Scientist: The target is the ribonuclease P protein component from Chloroflexota: MLEVKSLNKKSDFSRIRKHGKRNNSNFVTLTTLTYKINDFRLGFQISTKAGNAVFRNKIRRQIKHILFEIFDKYDKDPAKSGLWALVNVNPNIQKFSFSEYKSFLEKIDL

The starting antibody Fv, numbered sequentially along each chain, is: VH: EVQLVESGGGLVQPGGSLKLSCAASGFTFSDYGMNWVRQAPGKGLEWVARIFSKSYNYDTYYADSVKDRFTISRDDSKNTAYLQMNNLKTEDTAVYYCARADYEDGYYFDYWGQGTLVTVSS VL: QTVVTQEPSLTVSPGGTVTLTCGSSTGAVSNRNLINWVQQKPGQAPRGLIGSFDDRASGTPARFSGSLLGGKAALTLSGVQPEDEAEYYCLLIYKYYSVFGGGTKLTVL

Predicted complex (target, then binder):
Amino acid sequence: MLEVKSLNKKSDFSRIRKHGKRNNSNFVTLTTLTYKINDFRLGFQISTKAGNAVFRNKIRRQIKHILFEIFDKYDKDPAKSGLWALVNVNPNIQKFSFSEYKSFLEKIDL
Amino acid sequence: EVQLVESGGGLVQPGGSLKLSCAASGFTFSDYGMNWVRQAPGKGLEWVARIFSKSYNYDTYYADSVKDRFTISRDDSKNTAYLQMNNLKTEDTAVYYCARADYEDGYYFDYWGQGTLVTVSS
Amino acid sequence: QTVVTQEPSLTVSPGGTVTLTCGSSTGAVSNRNLINWVQQKPGQAPRGLIGSFDDRASGTPARFSGSLLGGKAALTLSGVQPEDEAEYYCLLIYKYYSVFGGGTKLTVL
């Protein structure tokens, strides 16, 4: 099972914001960076306007599930070394479904 | 002060064997990965082998040019990395460096030793 | 087999600015590649210069900066000093292997 750590240090957020590649949609932005070998990290920034705490936790779980499957595929490629991902969720997420999040995230060329 | 000191180089005939050592001091050796890199006379640097630290299960990897002939290893109790070189060829003639890898800070070749010369000649 | 390409040589005047580049035969160098820079002065062992992106190793002067430029990794020296005369290697780092470029000989005159 692939181990995925949290983005939790101020320096880690600064690093991914400075060097990361952004992929935008109407409901999420995914920012990605390879910094270290075998180093998978995931962070979330979910707008409080996106819904109440129950809804925001649901979105976090759904997107985390999608990204863990993507990370597993990524890790099996011998040319890949690790991946940091930061997910920004905006209020429009309420207008979209799980299949739409999945379609967007799976289309990104990592 | 971080120090890496290579030893064990010398003159050997083609088909021969040689074992290099890289003695480390000035840091917690078991926390770091180690690489061997070689430099043929008048040429550039060529990566040879890598051994990960204990926390990465001591995984090892080799350049295609040395795979199945060279074996990298380490002894954390002696703060030493090794390169066993078998079936040596003239194209293996080079200065061999060991270099430290700091996986946490993304520096895979931060400190290097002085090198030890391996000459493979008939 | 990945080939990493660098300018064979470059010349810069003291106080000048120079940019060394590092390209890959497998495609554009991006923020998905792990790049390090290594300096080797004449007659000396190499030393680490730049870690991931623009992370300077201990003792690396601030005049050295790393970046991505036009699908290549770049090392920029601003305000070059005579002691910067050296050979500079970039390398791509993968889990299973690493590949050094051919090196750039920087002459300061």

Colleague: Every structure and binding effect here comes from computation rather than experiment.

Scientist: How does binding change with light-chain N to D at position 31 and R to I at 32?

Colleague: Predicted binding erodes. In the starting design, our template, N31 hydrogen-bonds to the target backbone at H19, T32 and T34, while R32 bonds to target T32 and touches L110. The variant has no reliable modelled placement, and neither mutation can be blamed alone.

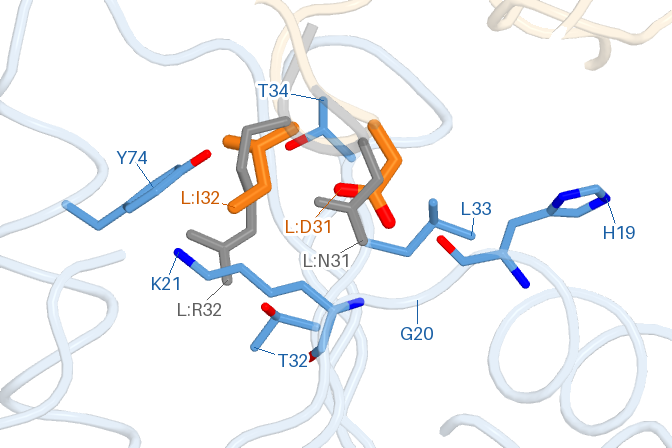
Light-chain N31 to D and R32 to I near target H19, T32 and T34, with old side chains gray, new ones orange and target residues blue. Dashes in these pictures mark polar contacts in a single prediction; the text goes by what most predictions agree on, which may be fewer bonds.

Scientist: True or false: heavy-chain Y to V at position 56, with light-chain Y to P at 96, loosens binding.

Colleague: True, as predicted. These tyrosines rest against target N38 and P78, respectively. Smaller replacements may sacrifice that contact, though the variant's fit is uncertain.

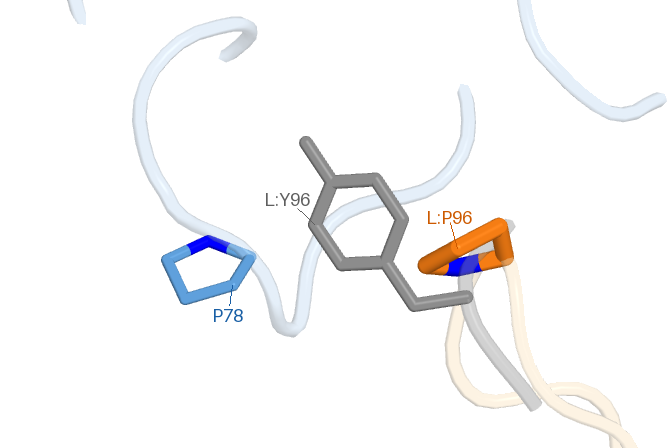
Light-chain Y96 to P beside target P78, overlaid on the template's pose.

Scientist: I need something at least as good as the template. Does heavy-chain G to D at position 106, with light-chain Y to F at 94, qualify?

Colleague: No, it is expected to fall short. Heavy-chain G106 only grazes target Y35, and light-chain Y94 touches target A79. Without a dependable new structure, these contacts don't explain the loss.

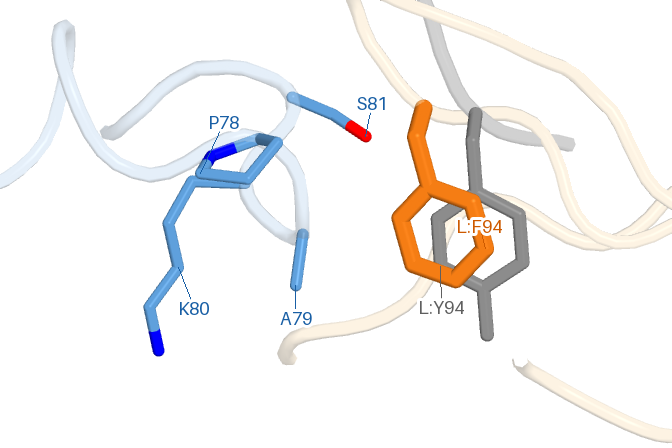
Light-chain Y94 to F near target P78 through S81.

Scientist: Is light-chain Y to N at position 94, plus K to N at 95, an upgrade?

Colleague: No, a predicted downgrade. The original side chains lie against target A79 and N38. Shorter asparagines might not reach, but their placement is unresolved.

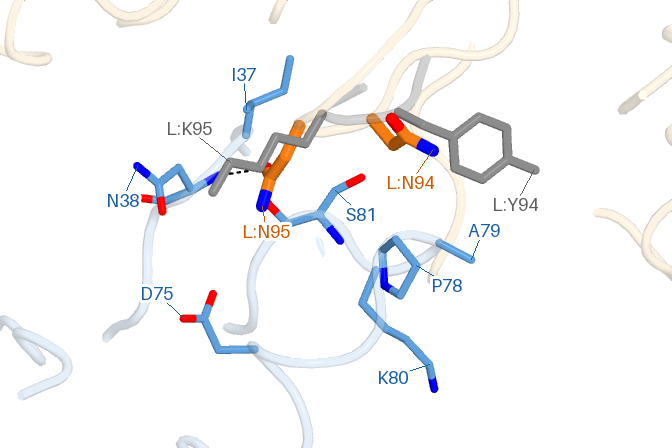
Light-chain Y94 and K95, each to N, near target N38 and A79.

Scientist: Would light-chain L to K at position 34 make a stronger or weaker binder?

Colleague: Weaker, by prediction, with no clear binding arrangement. The leucine nestles against target T34 through I37. Lysine probably pays for burying a charge there, close to target K36.

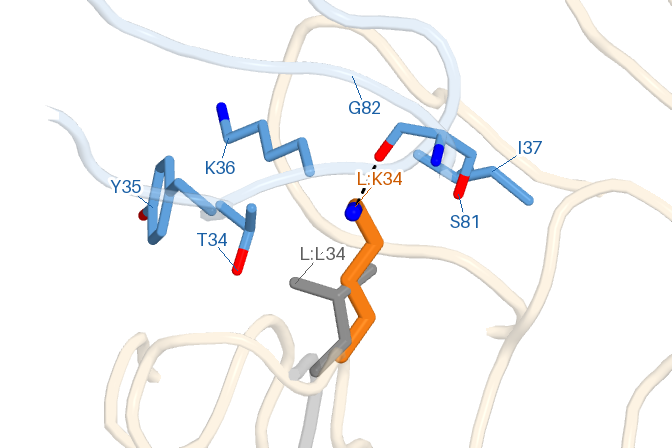
Light-chain L34 to K beside target T34 through I37.

Scientist: Briefly, what does light-chain R to D at position 32 do?

Colleague: It reduces computed binding and leaves the complex uncertain. Short, charged aspartate seems ill suited to replace arginine's hydrogen bond with target T32 and its contact with nonpolar L110.

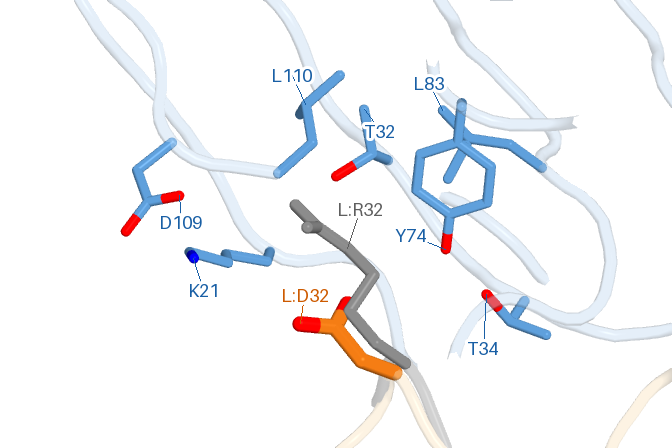
Light-chain R32 to D near target T32 and L110.

Scientist: True or false: light-chain N to F at position 31, with R to V at 32, binds less tightly than the template.

Colleague: True, according to the prediction. Neither new side chain can hydrogen-bond as the old ones do around target H19 and T32. That may contribute, although no trustworthy arrangement emerges.

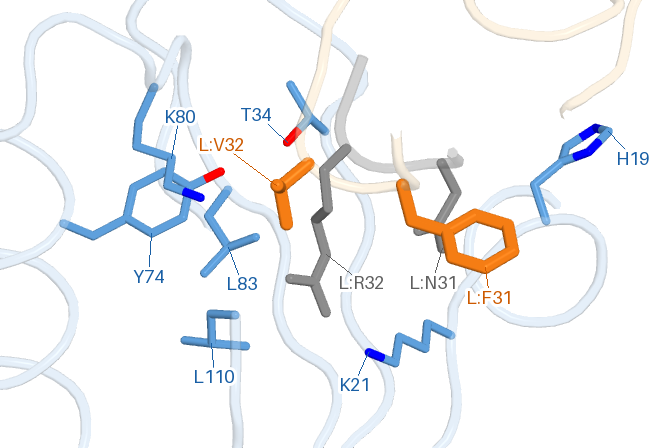
Light-chain N31 to F and R32 to V near target H19, T34 and L110.

Scientist: Does light-chain R to Y at position 32 at least match the template?

Colleague: Yes, it is predicted to surpass it by far. Tyrosine keeps the hydrogen bond to target T32 and fits against K21, T32, L33, L83 and L110, though light-chain N31 loses contact with target L33. A ring with a hydroxyl apparently suits this largely nonpolar patch. This variant becomes the template.

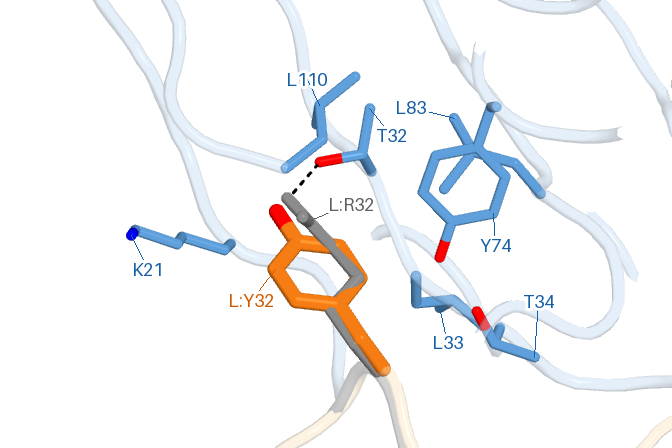
Light-chain R32 to Y among target K21, T32, L33, L83 and L110.

Scientist: Is light-chain N to W at position 31, with L to K at 34, an upgrade?

Colleague: No, a large computed downgrade, with no convincing fit. Bulky tryptophan may disrupt asparagine's bonds to the target backbone, while lysine again puts charge where leucine meets target T34 through I37.

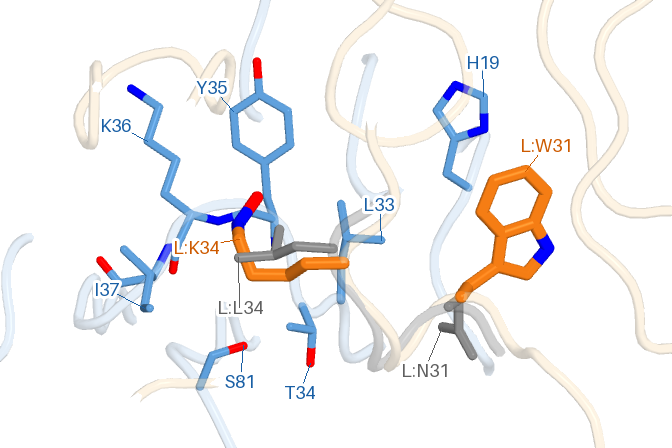
Light-chain N31 to W and L34 to K near target H19 and T34 through I37.

Scientist: Stronger or weaker with light-chain N to D at position 31 and Y to G at 32?

Colleague: Much weaker, as modelled. The new contacts are unknown, but glycine removes the ring lying against target L83 and L110, and aspartate's side chain cannot donate hydrogen bonds as asparagine's does. Either could matter.

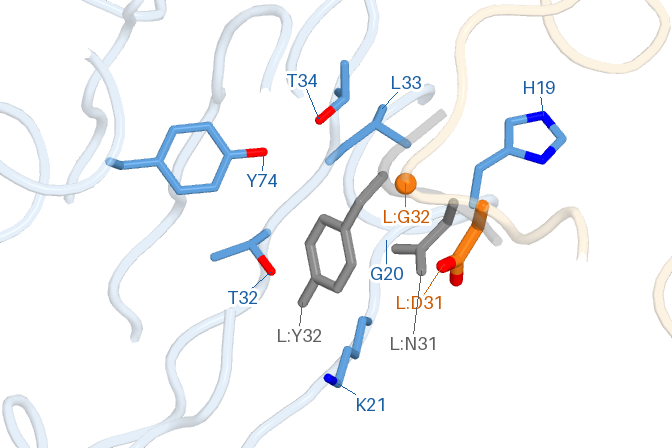
Light-chain N31 to D and Y32 to G near target H19, K21 and T32.

Scientist: How do heavy-chain Y to W at position 108 and light-chain Y to F at 32 affect binding?

Colleague: They sharply erode predicted binding. Tryptophan still touches target I37 but loses the hydrogen bond to its backbone. Phenylalanine loses the bond to target T32 and contact with L110. Light-chain K95 also trades a salt bridge with target D75 for contact with I37. The missing hydroxyls are plausible causes, but their effects aren't separated.

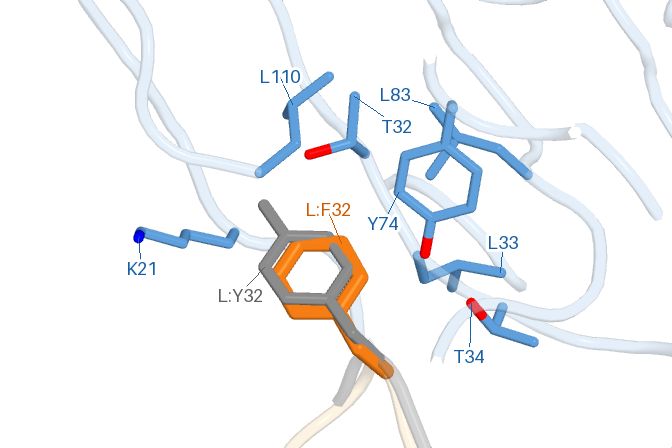
Light-chain Y32 to F near target T32, L83 and L110.

Scientist: True or false: heavy-chain D to Y at position 105 weakens binding.

Colleague: False; computed binding is roughly equal. Aspartate makes a salt bridge with target R15 and a backbone hydrogen bond with Y35, whereas tyrosine merely brushes Y35. The contacts don't explain why that costs so little. The template stays.

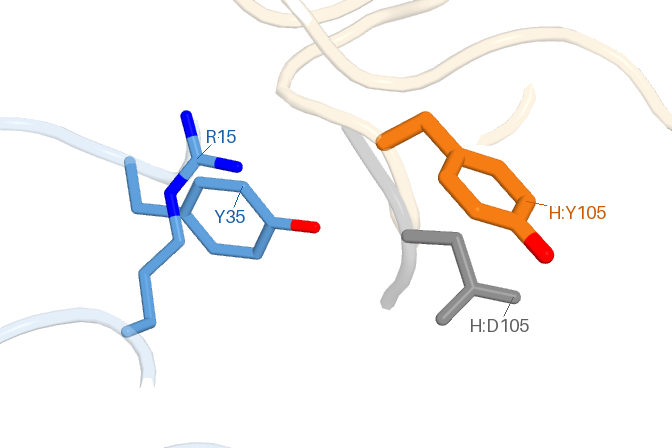
Heavy-chain D105 to Y beside target R15 and Y35.

Scientist: Does light-chain L to I at position 34, with D to E at 55, clear the template's bar?

Colleague: Yes, and it is predicted to exceed it. Isoleucine preserves contact with target T34 through I37. Glutamate keeps the hydrogen bond to target Y35, leans against that residue and adds a salt bridge with R15, probably through its longer reach. Light-chain K95 also gains contact with target I37. Neither mutation earns sole credit; both enter the template.

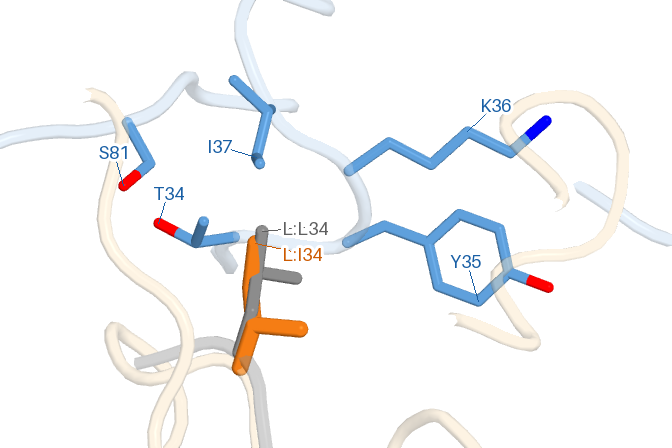
Light-chain L34 to I beside target T34 through I37.

Scientist: Is light-chain Y to I at position 32 an upgrade?

Colleague: No, a steep predicted downgrade. Tyrosine's broad packing and bond to target T32 give way to just a backbone hydrogen bond with T34, although light-chain Y94 gains contact with target A79. Being nonpolar seems insufficient here.

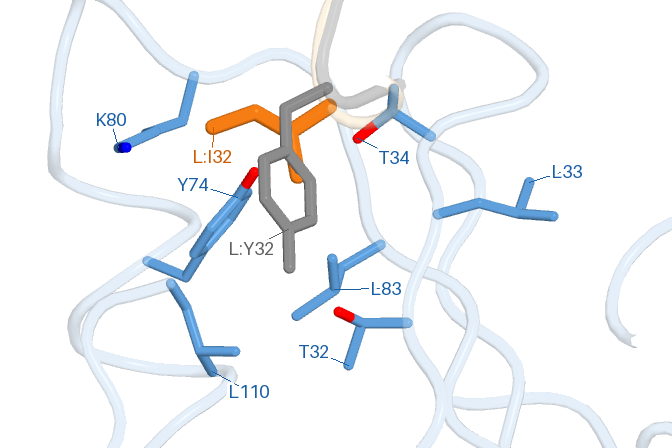
Light-chain Y32 to I near target T32, T34 and L83.

Scientist: Would light-chain Y to F at position 32, with E to K at 55, bind more strongly or weakly?

Colleague: Far more weakly, by prediction. Phenylalanine again loses the target T32 bond and L110 contact. Lysine only skims target Y35, without the hydrogen bond or R15 salt bridge. Nearby, light-chain D54 switches from target K18 to R15, and light-chain F53 loses target L33 and Y35. Charge reversal may unsettle this region, but the missing hydroxyl could also contribute.

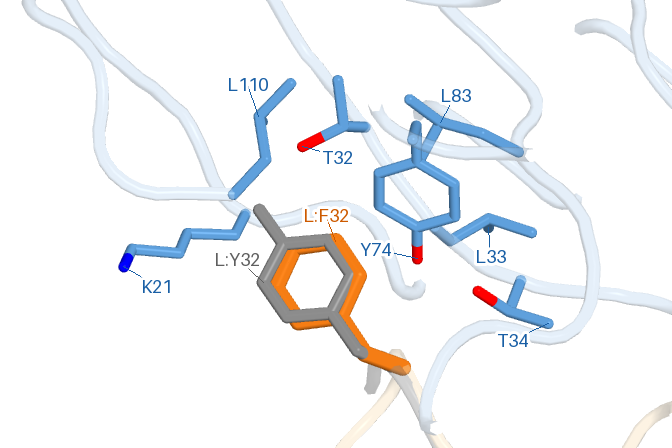
Light-chain Y32 to F near target K21, T32 and L110.

Scientist: Which design comes out best overall?

Colleague: The one with light-chain R to Y at position 32, L to I at 34 and D to E at 55, predicted to bind far better than the start: VH: EVQLVESGGGLVQPGGSLKLSCAASGFTFSDYGMNWVRQAPGKGLEWVARIFSKSYNYDTYYADSVKDRFTISRDDSKNTAYLQMNNLKTEDTAVYYCARADYEDGYYFDYWGQGTLVTVSS VL: QTVVTQEPSLTVSPGGTVTLTCGSSTGAVSNYNIINWVQQKPGQAPRGLIGSFDERASGTPARFSGSLLGGKAALTLSGVQPEDEAEYYCLLIYKYYSVFGGGTKLTVL

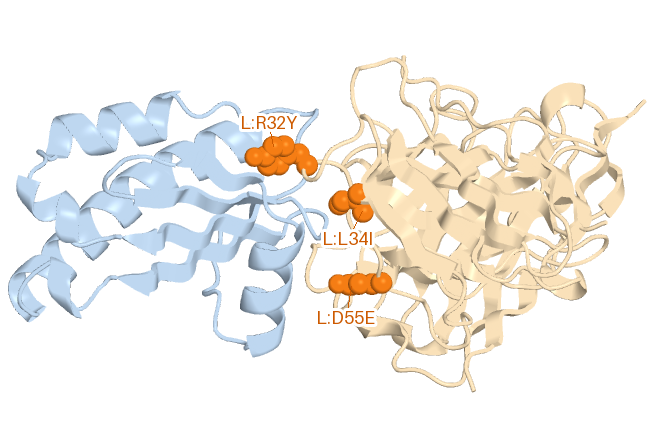
The final complex, target pale blue and binder pale orange, with side chains that differ from the start as orange spheres.

Scientist: What does this target want from a binder?

Colleague: Most clearly, the predictions favor tyrosine at light-chain 32, its ring against the target's leucines and its hydroxyl available to target T32. They also favor a branched nonpolar residue at light-chain 34 against target T34 through I37, together with glutamate at light-chain 55 facing target R15 and Y35. The best design retains light-chain N31 and heavy-chain Y108 for bonds to the target backbone, plus heavy-chain Y56 and light-chain Y96 for packing, though no variant isolates them. Heavy-chain 105 appears more tolerant. The predictions argue against aspartate or isoleucine at light-chain 32, lysine at light-chain 34 and, less certainly, lysine at light-chain 55 or removing hydrogen-bonding hydroxyls.